# Nanobody mutations against a Listeria monocytogenes transcriptional regulator

The target is a transcriptional regulator from Listeria monocytogenes, possibly a single domain of it.

Target sequence: NIRIDFSIHTLPIKVTILSTISNETAVFDFMRYFSSYYNLEILNQVDPVVDLYISDFSVSPEVLTSLRINQPIIYVNTRWLESDYVKINDNLAKIARKKFIANKKD

Starting nanobody, numbered sequentially along the chain: QVQLQESGGGLVQAGGSLRLSCAASGNTESTRLLGWYRQAPGKEREFVAAITSGRVIAYADSVKGRFTISRDNAKNTVYLQMNSLKPEDTAVYYCASILYDYWGQGTQVTVSS

Modelled complex:
């Protein structure tokens, strides 16, 4: 029963937050809740290096293709609910585990 | 409803620059994701650049490093600064409210060799 602290030992998880109100507020809330658990880097751009997109507005598959977003995107409420935080954590944990396994193979 | 009005197109020599503007009028939701597409004769319309109301930016690979998108939320206006223009950039450029599939009338950009 080994617990792994992903915040110290993995490459940063790169996250872009698409907020309709204030990106600064959404980023602060995100980092306040998750930075003690994960090594995180916030990007302000759509880019192939992004690991996870978090959006408070819907984006159609056609628009995602047009923007070249192929990475996971999760949808949250404008005011993040407890269920949103659970969903974000589930995705961050998956990505962190994948990055940890990839580093171990080196 | 949103209305989109492009301006700034014209004729320019290769290596030159142009700045396109798109004045948007409408509700906040219709301007959450604004951008530019272009269509050359005989080709499909292609994505150029997009910007959210929070200023998160996306570019097509073909323009990255040469074009810069920006917006003035107070004026509800989006700009496309196009530098190092090439003849293959010749197209009608359309401003779009991407989430709601609203389009402007387009502005012609012609880059001569």
């Amino acid at each position: 029963n080994i617990r792994i602290d992903f915040s110290i030992h993995t490459l940063p998880i790169k996250v872009t937050i698409l907020s309709t109100i204030s990106n600064e507020t959404a980023v602060f809330d995100f980092m306040r809740y998750f930075s003690s658990y994960y090594n995180l880097e916030i990007l302000n751009q759509v880019d192939p290096v992004v690991d996870l997109y978090i959006s408070d507005f819907s984006v159609s598959p056609e628009v995602l293709t047009s923007l070249r977003i192929n990475q996971p995107i999760i949808y949250v409420n404008t005011r993040w609910l407890e269920s949103d935080y659970v969903k974000i954590n589930d995705n961050l944990a998956k990505i962190a585990r994948k990055k940890f396994i990839a580093n171990k193979k080196d | 409803q949103v209305q989109l009005q492009e301006s700034g197109g014209g004729l320019v020599q290769a290596g030159g620059s142009l700045r396109l503007s798109c004045a948007a009028s409408g509700n906040t939701e219709s301007t959450r994701l604004l951008g530019w597409y272009r269509q050359a004769p005989g080709k499909e319309r292609e994505f150029v650049a997009a910007i959210t109301s929070g200023r998160v930016i996306a570019y097509a690979d073909s323009v990255k490093g040469r074009f810069t998108i920006s917006r003035d939320n107070a004026k509800n206006t989006v700009y496309l600064q196009m530098n190092s223009l090439k003849p293959e950039d010749t197209a009608v450029y359309y401003c779009a409210s991407i989430l709601y599939d609203y389009w402007g009338q387009g502005t012609q950009v012609t880059v001569s060799s």

All structures and binding changes here are computed, not measured.

## CDR2 and its neighboring loops

The first variant changes binder serine 53 to glycine. Next to the starting baseline, it is predicted to bind worse. Ser53, in CDR2, only grazes target Ser19 and Thr20, yet without it no reliable pose emerges. Glycine may leave the loop too flexible.

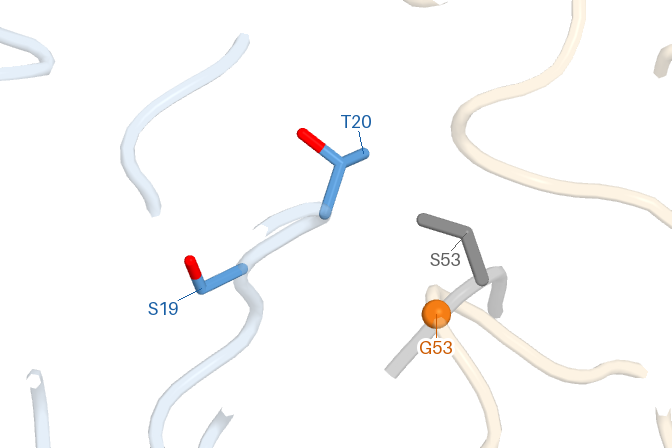
Serine 53 to glycine near target Ser19 and Thr20, with the old side chain gray, the new one orange and target residues blue. The close-ups each come from a single predicted structure, whose polar contacts are dashed; the discussion ignores those that don't recur across predictions.

If arginine 32 to isoleucine, serine 53 to leucine and isoleucine 57 to threonine go ahead, the baseline is predicted to be outperformed. In CDR1, Ile32 keeps arginine's contact with target Thr20 and adds Phe57, a natural partner for a nonpolar side chain. Leu53 settles against target Thr20, and binder Thr57 adds a backbone hydrogen bond with target Asn44 to the existing one with Val46. Framework Asp61 loses its salt bridge to target Arg68. No mutation can be credited alone, and all three enter the baseline.

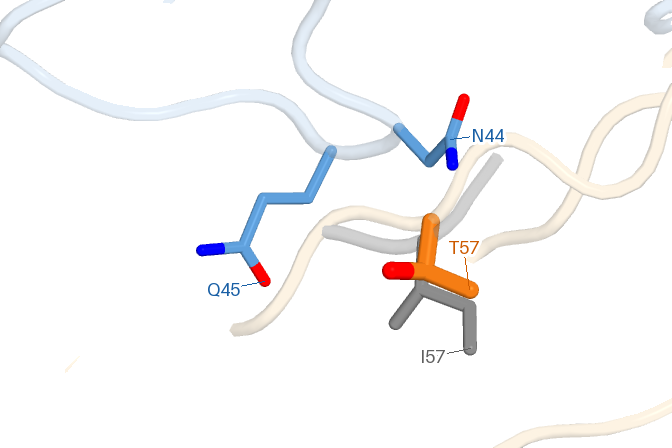
Isoleucine 57 to threonine, with target Asn44 and Gln45.

Carrying threonine 52 to isoleucine and threonine 57 to leucine, the binder is predicted to be far weaker than the baseline. Thr52 lightly brushes target Leu18 and Phe57, while Thr57 pairs with the target backbone. The variant has no dependable pose, so crowding by the larger side chains is only a guess.

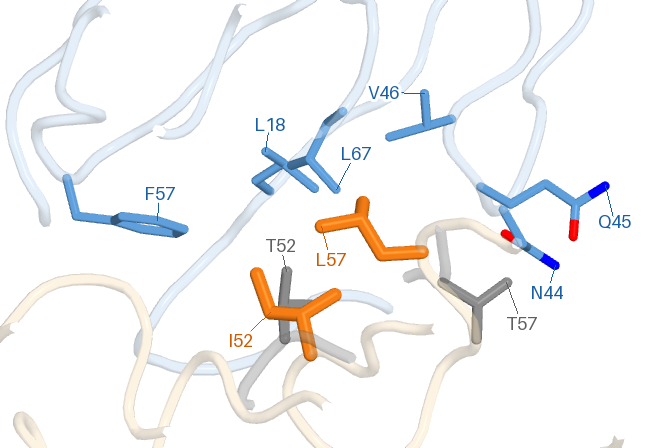
Threonine 52 to isoleucine and threonine 57 to leucine, with target Leu18, Asn44, Val46 and Phe57.

For threonine 57 to tyrosine with leucine 99 to tyrosine, the computed verdict is strongly unfavorable. Aromatic rings replace both the backbone-pairing threonine and the CDR3 leucine that rests on target Phe57. The binder cannot be placed with confidence, and either ring could be responsible.

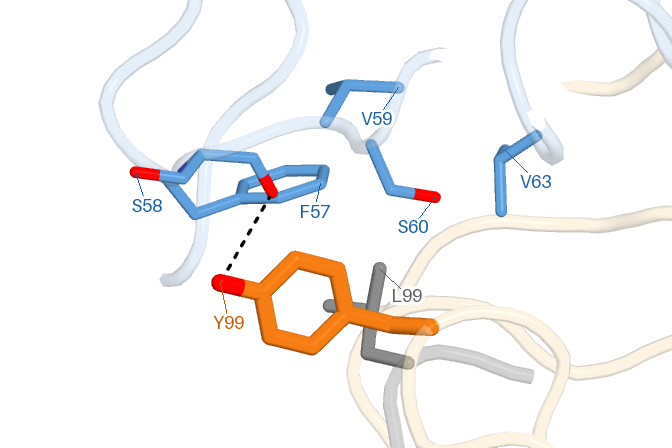
Leucine 99 to tyrosine, with target Phe57, Ser58 and Val63.

Next to the baseline, the variant with threonine 52 to valine and leucine 53 to valine is predicted to bind far better. Val52 has threonine's shape with a methyl in place of the hydroxyl, and it sits against target Phe57, which threonine only skimmed. That plausibly suits an aromatic surface. Val53 keeps the contact with target Thr20, and the salt bridge from binder Asp61 to target Arg68 returns. Both valines carry forward.

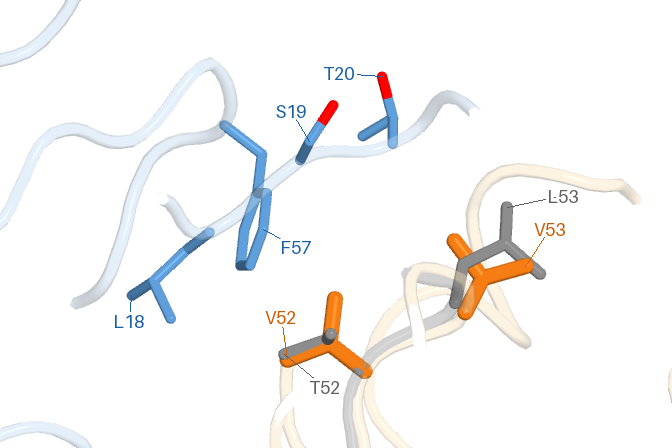
Threonine 52 to valine and leucine 53 to valine, with target Leu18, Thr20 and Phe57.

## The backbone contacts of CDR2

If threonine 57 to proline goes ahead, the baseline is expected to remain much the better binder. Proline, which has no amide hydrogen to donate, keeps the backbone bond with target Val46 but loses the one with Asn44. Binder Gly54 also loses its backbone bond with target Ser19, and binder Val56 leaves target Thr16. The valines at 52 and 53 gain contacts, but these apparently cannot offset the disturbed pairing.

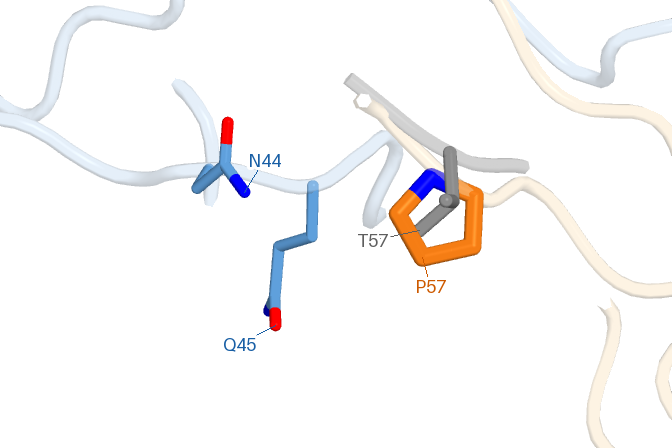
Threonine 57 to proline, with target Asn44 and Gln45.

Carrying alanine 50 to tryptophan, valine 56 to arginine and threonine 57 to asparagine, the binder is predicted to be much weaker. In the baseline, Ala50 just reaches target Leu67, and Val56 nestles among target Thr16, Leu18, Asn44 and Gln45, next to the backbone bonds of Thr57. No credible pose remains. Tryptophan and arginine may be too large here, though their effects cannot be separated from asparagine's.

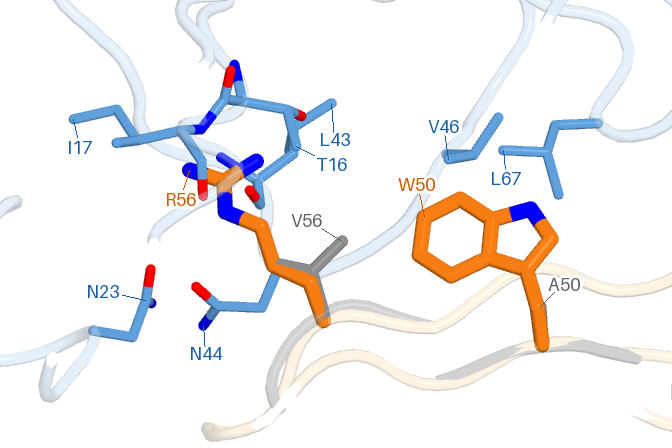
Alanine 50 to tryptophan and valine 56 to arginine, laid onto the baseline pose, with target Thr16, Asn44 and Leu67.

Looking at glycine 54 to tyrosine with leucine 99 to tyrosine, the predicted verdict is heavily unfavorable. Tyr54 spreads over the target loop from Thr20 to Asn23 but gives up glycine's backbone bond with Ser19. Tyr99 touches target Ser58 as well as Phe57, and binder Arg55 gains a salt bridge to target Glu24. The added contacts may be worth less than the lost bond, or Tyr99 may fit poorly.

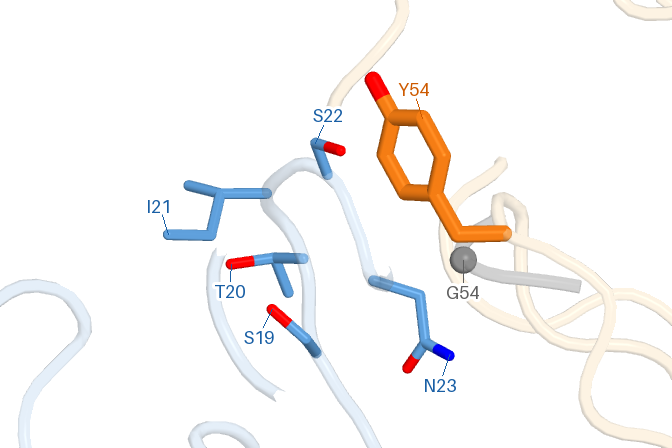
Glycine 54 to tyrosine, with the target loop from Ser19 to Asn23.

Next to the baseline, the variant with threonine 31 to leucine and arginine 55 to glycine is modelled as binding better. Position 31, in CDR1, has no lasting target contact in either form, and position 55 stays at the fringe of target Asn44. Neighboring Gly54, however, gains a backbone bond with target Asn23. Glycine at 55 may let the turn adjust, though a role for Leu31 cannot be excluded. Both join the baseline.

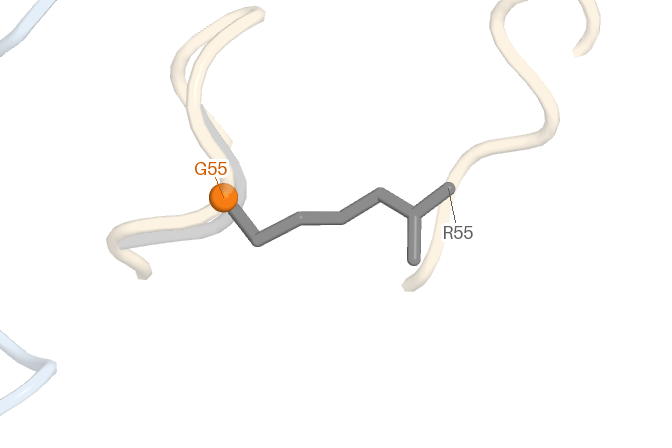
Arginine 55 to glycine, with no target residue close enough to be drawn.

## The surface around target Thr20 and Phe57

If isoleucine 32 to leucine, valine 53 to tyrosine and leucine 99 to phenylalanine go ahead, the baseline is predicted to stay far ahead. Leu32 still meets target Thr20 and Phe57, Tyr53 still meets Thr20, and Phe99 adds Val63 to its contact with Phe57. These contacts do not explain the drop.

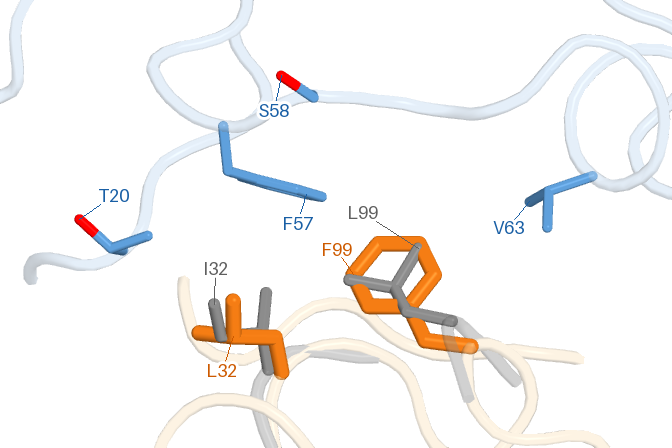
Isoleucine 32 to leucine and leucine 99 to phenylalanine, with target Thr20, Phe57 and Val63.

Carrying isoleucine 32 to asparagine, valine 53 to serine and threonine 57 to leucine, the binder is expected to be far weaker. It adopts a different pose. Asn32 moves to target Gln45 and the backbone of Val46, Ser53 has no stable partner, and Leu57 shifts to target Val59 and Ser60. Making both nonpolar contacts with target Thr20 polar may help dislodge the binder, as may Leu57.

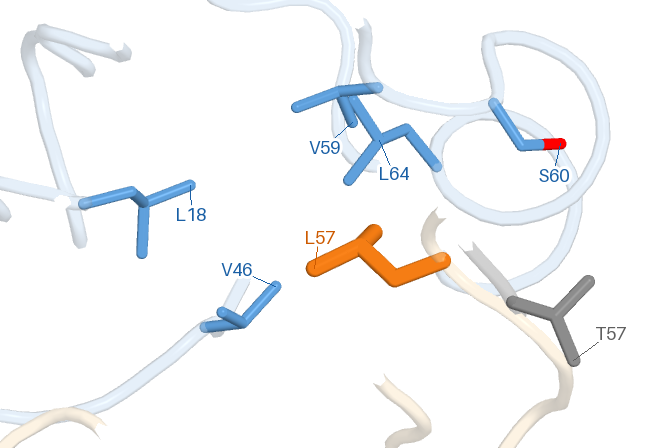
Threonine 57 to leucine, with the old binder laid onto the new pose, near target Val59 and Ser60.

For isoleucine 32 to proline with glycine 54 to alanine, the computed verdict is strongly unfavorable. Pro32 retains target Phe57 but loses Thr20. Ala54 lies against target Ser19 and Asn23 without glycine's backbone bonds to them. Either loss could matter.

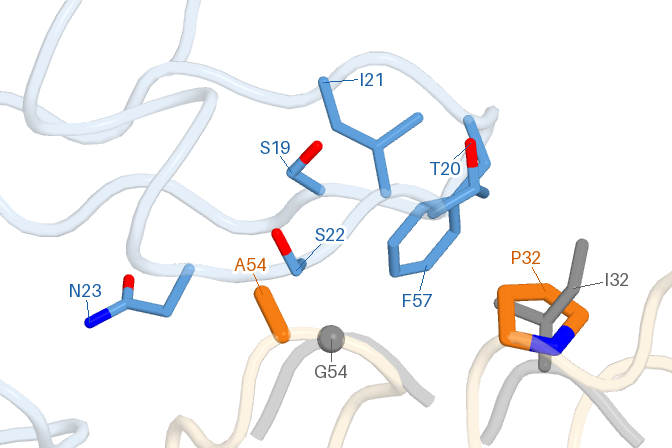
Isoleucine 32 to proline and glycine 54 to alanine, with target Ser19, Thr20, Asn23 and Phe57.

## The CDR2 turn and target residues 17 to 23

Next to the baseline, the glycine 54 to serine variant is predicted to bind much worse. Like alanine, serine touches target Ser19 and Asn23 but forfeits the backbone bonds. This mutation stands alone, which suggests that losing those bonds without a replacement is costly.

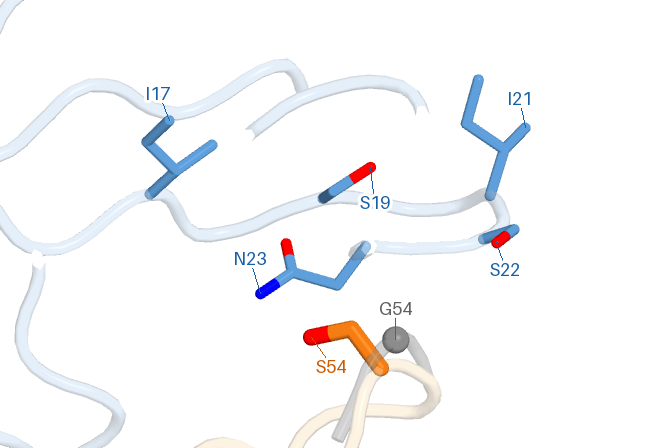
Glycine 54 to serine, with target Ile17, Ser19 and Asn23.

If valine 53 to histidine and leucine 99 to alanine go ahead, the baseline is predicted to be the better binder by a wide margin. His53 trades nonpolar contact with target Thr20 for a hydrogen bond to its backbone. Ala99 no longer reaches target Phe57 and only brushes Val63, while framework Lys64 loses its salt bridge to target Asp47. Reduced nonpolar contact is a plausible cause.

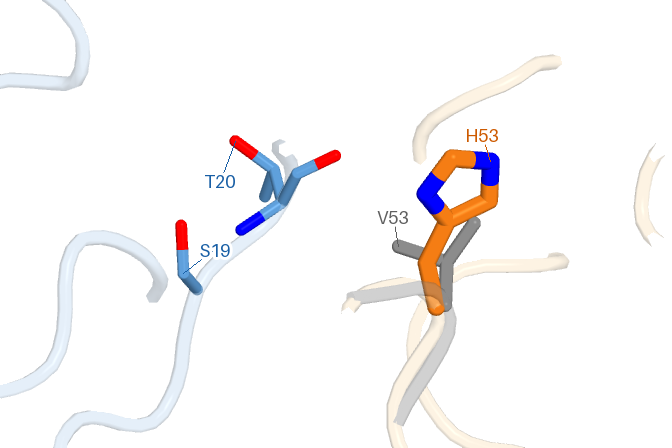
Valine 53 to histidine, with target Ser19 and Thr20.

Carrying glycine 54 to asparagine, the binder is predicted to be stronger than the baseline. Glycine's backbone bonds go, but Asn54 hydrogen-bonds to the backbone of target Ile17 and rests against Ser19, and binder Val53 gains target Ser22. Asparagine readily adopts turn conformations otherwise typical of glycine, and it supplies a replacement bond that alanine, serine and tyrosine do not. Either property may explain the difference. Asn54 enters the baseline.

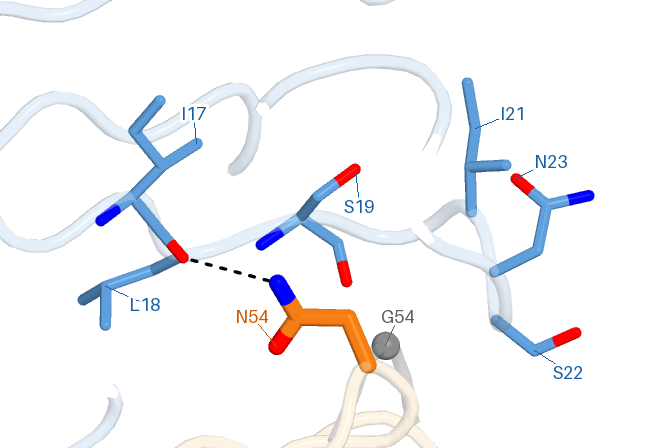
Glycine 54 to asparagine, with target Ile17, Ser19 and Ser22.

## Side-chain fit along CDR2

Looking at valine 56 to isoleucine with leucine 99 to tyrosine, the predicted verdict is heavily unfavorable. Ile56 keeps valine's partners, Tyr99 adds target Ser58, and binder Asn54 reaches target Asn23. However, binder Thr57 loses its backbone bond with target Asn44, and Val53 leaves target Ser22. The extra methyl may push CDR2 outward, but Tyr99 is also suspect, since every variant containing it fares poorly.

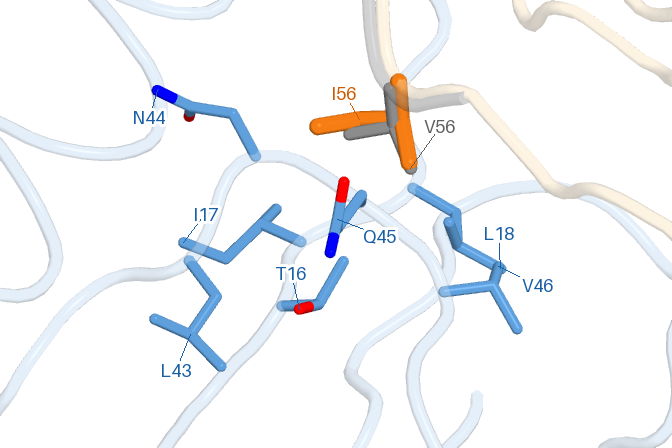
Valine 56 to isoleucine, with target Thr16, Leu18, Asn44 and Gln45.

Next to the baseline, the valine 53 to leucine variant is predicted to bind about equally well. Leucine covers the same target Thr20 and Ser22, and binder Asn54 gains a backbone bond with target Ser19. Val53 stays. The tie hints that Val52 drove the earlier gain from the paired valines, although the surrounding loop has since changed.

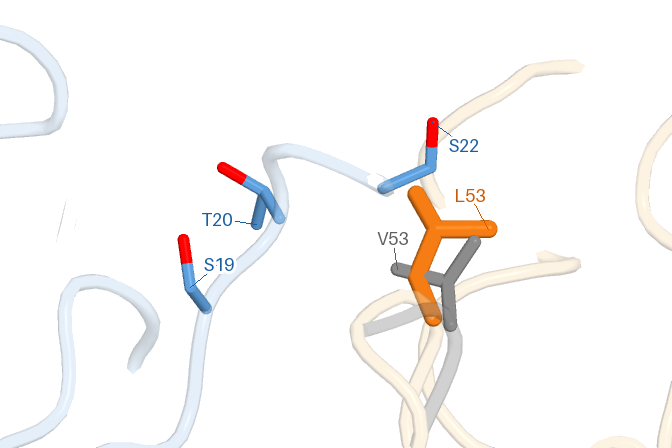
Valine 53 to leucine, with target Ser19, Thr20 and Ser22.

If valine 52 to methionine and valine 53 to arginine go ahead, the baseline is expected to remain far stronger. Met52 reaches target Leu18 as well as Phe57, and binder Asn54 gains a hydrogen bond to target Asn23. Arg53, though, loses target Ser22 and scarcely meets Thr20. Long, flexible side chains may fit here less well than compact valines.

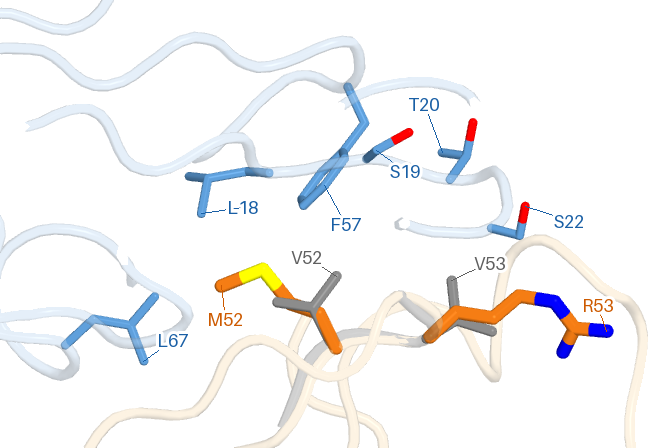
Valine 52 to methionine and valine 53 to arginine, with target Leu18, Thr20, Ser22 and Phe57.

Carrying valine 56 to asparagine, the binder is predicted to be much weaker. Valine's seat among target Thr16, Leu18, Asn44 and Gln45 gives way to no trustworthy pose at all. Since asparagine is similar in size, the site probably needs valine's nonpolar surface or branched shape.

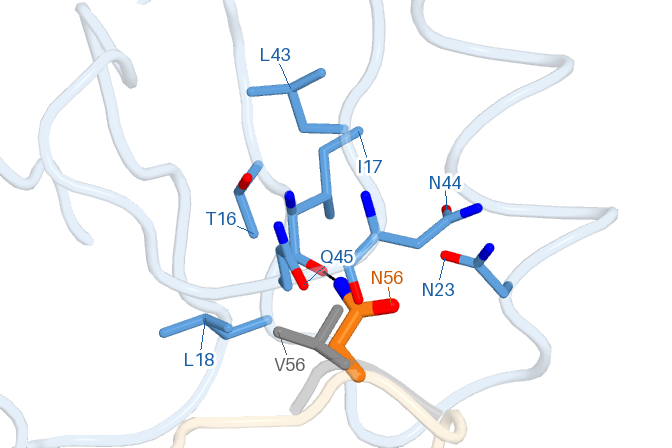
Valine 56 to asparagine, with target Thr16, Leu18, Asn44 and Gln45.

## What this target wants from a binder

The best design carries Leu31, Ile32, Val52, Val53, Asn54, Gly55 and Thr57. It is predicted to bind far better than the starting nanobody, with a confidently modelled interface.

Final sequence: QVQLQESGGGLVQAGGSLRLSCAASGNTESLILLGWYRQAPGKEREFVAAIVVNGVTAYADSVKGRFTISRDNAKNTVYLQMNSLKPEDTAVYYCASILYDYWGQGTQVTVSS

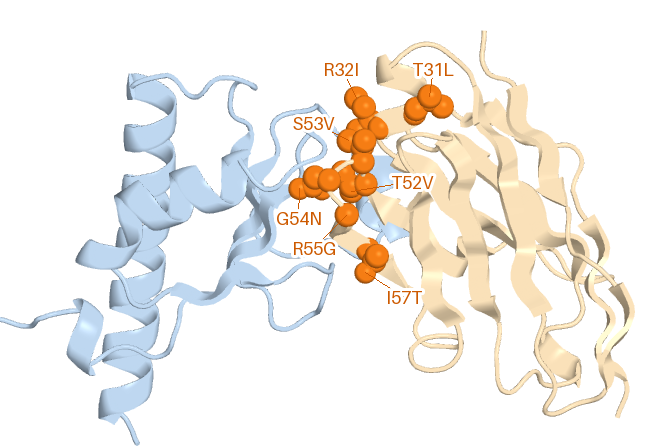
The whole final complex, with the target pale blue, the binder pale orange and side chains that differ from the start as orange spheres.

The predictions favor aliphatic side chains around target Phe57 and Thr20. Binder Ile32, Val52 and Leu99 meet the aromatic ring, while Ile32 and a valine or leucine at 53 cover Thr20. They also favor hydrogen bonds from CDR2 to the target backbone, with Asn54 reaching Ile17 and Thr57 pairing with Asn44 and Val46. Between them, position 56 is best served by valine, against target Thr16, Leu18, Asn44 and Gln45.

Unmutated residues complete the modelled interface. Binder Phe47 meets target Ser66 and Leu67, Ala58 meets Val46 and Leu67, and Ile98 meets Val63. Binder Asp61 and Lys64 form salt bridges with target Arg68 and Asp47, respectively.

The clearest predicted liabilities, each tested alone, are glycine at 53, serine at 54, asparagine at 56 and proline at 57. Aromatic residues at 53, 54, 57 or 99 also look unpromising, though they appear only in combinations. Overall, the predictions favor compact nonpolar side chains and preserved backbone pairing over added bulk.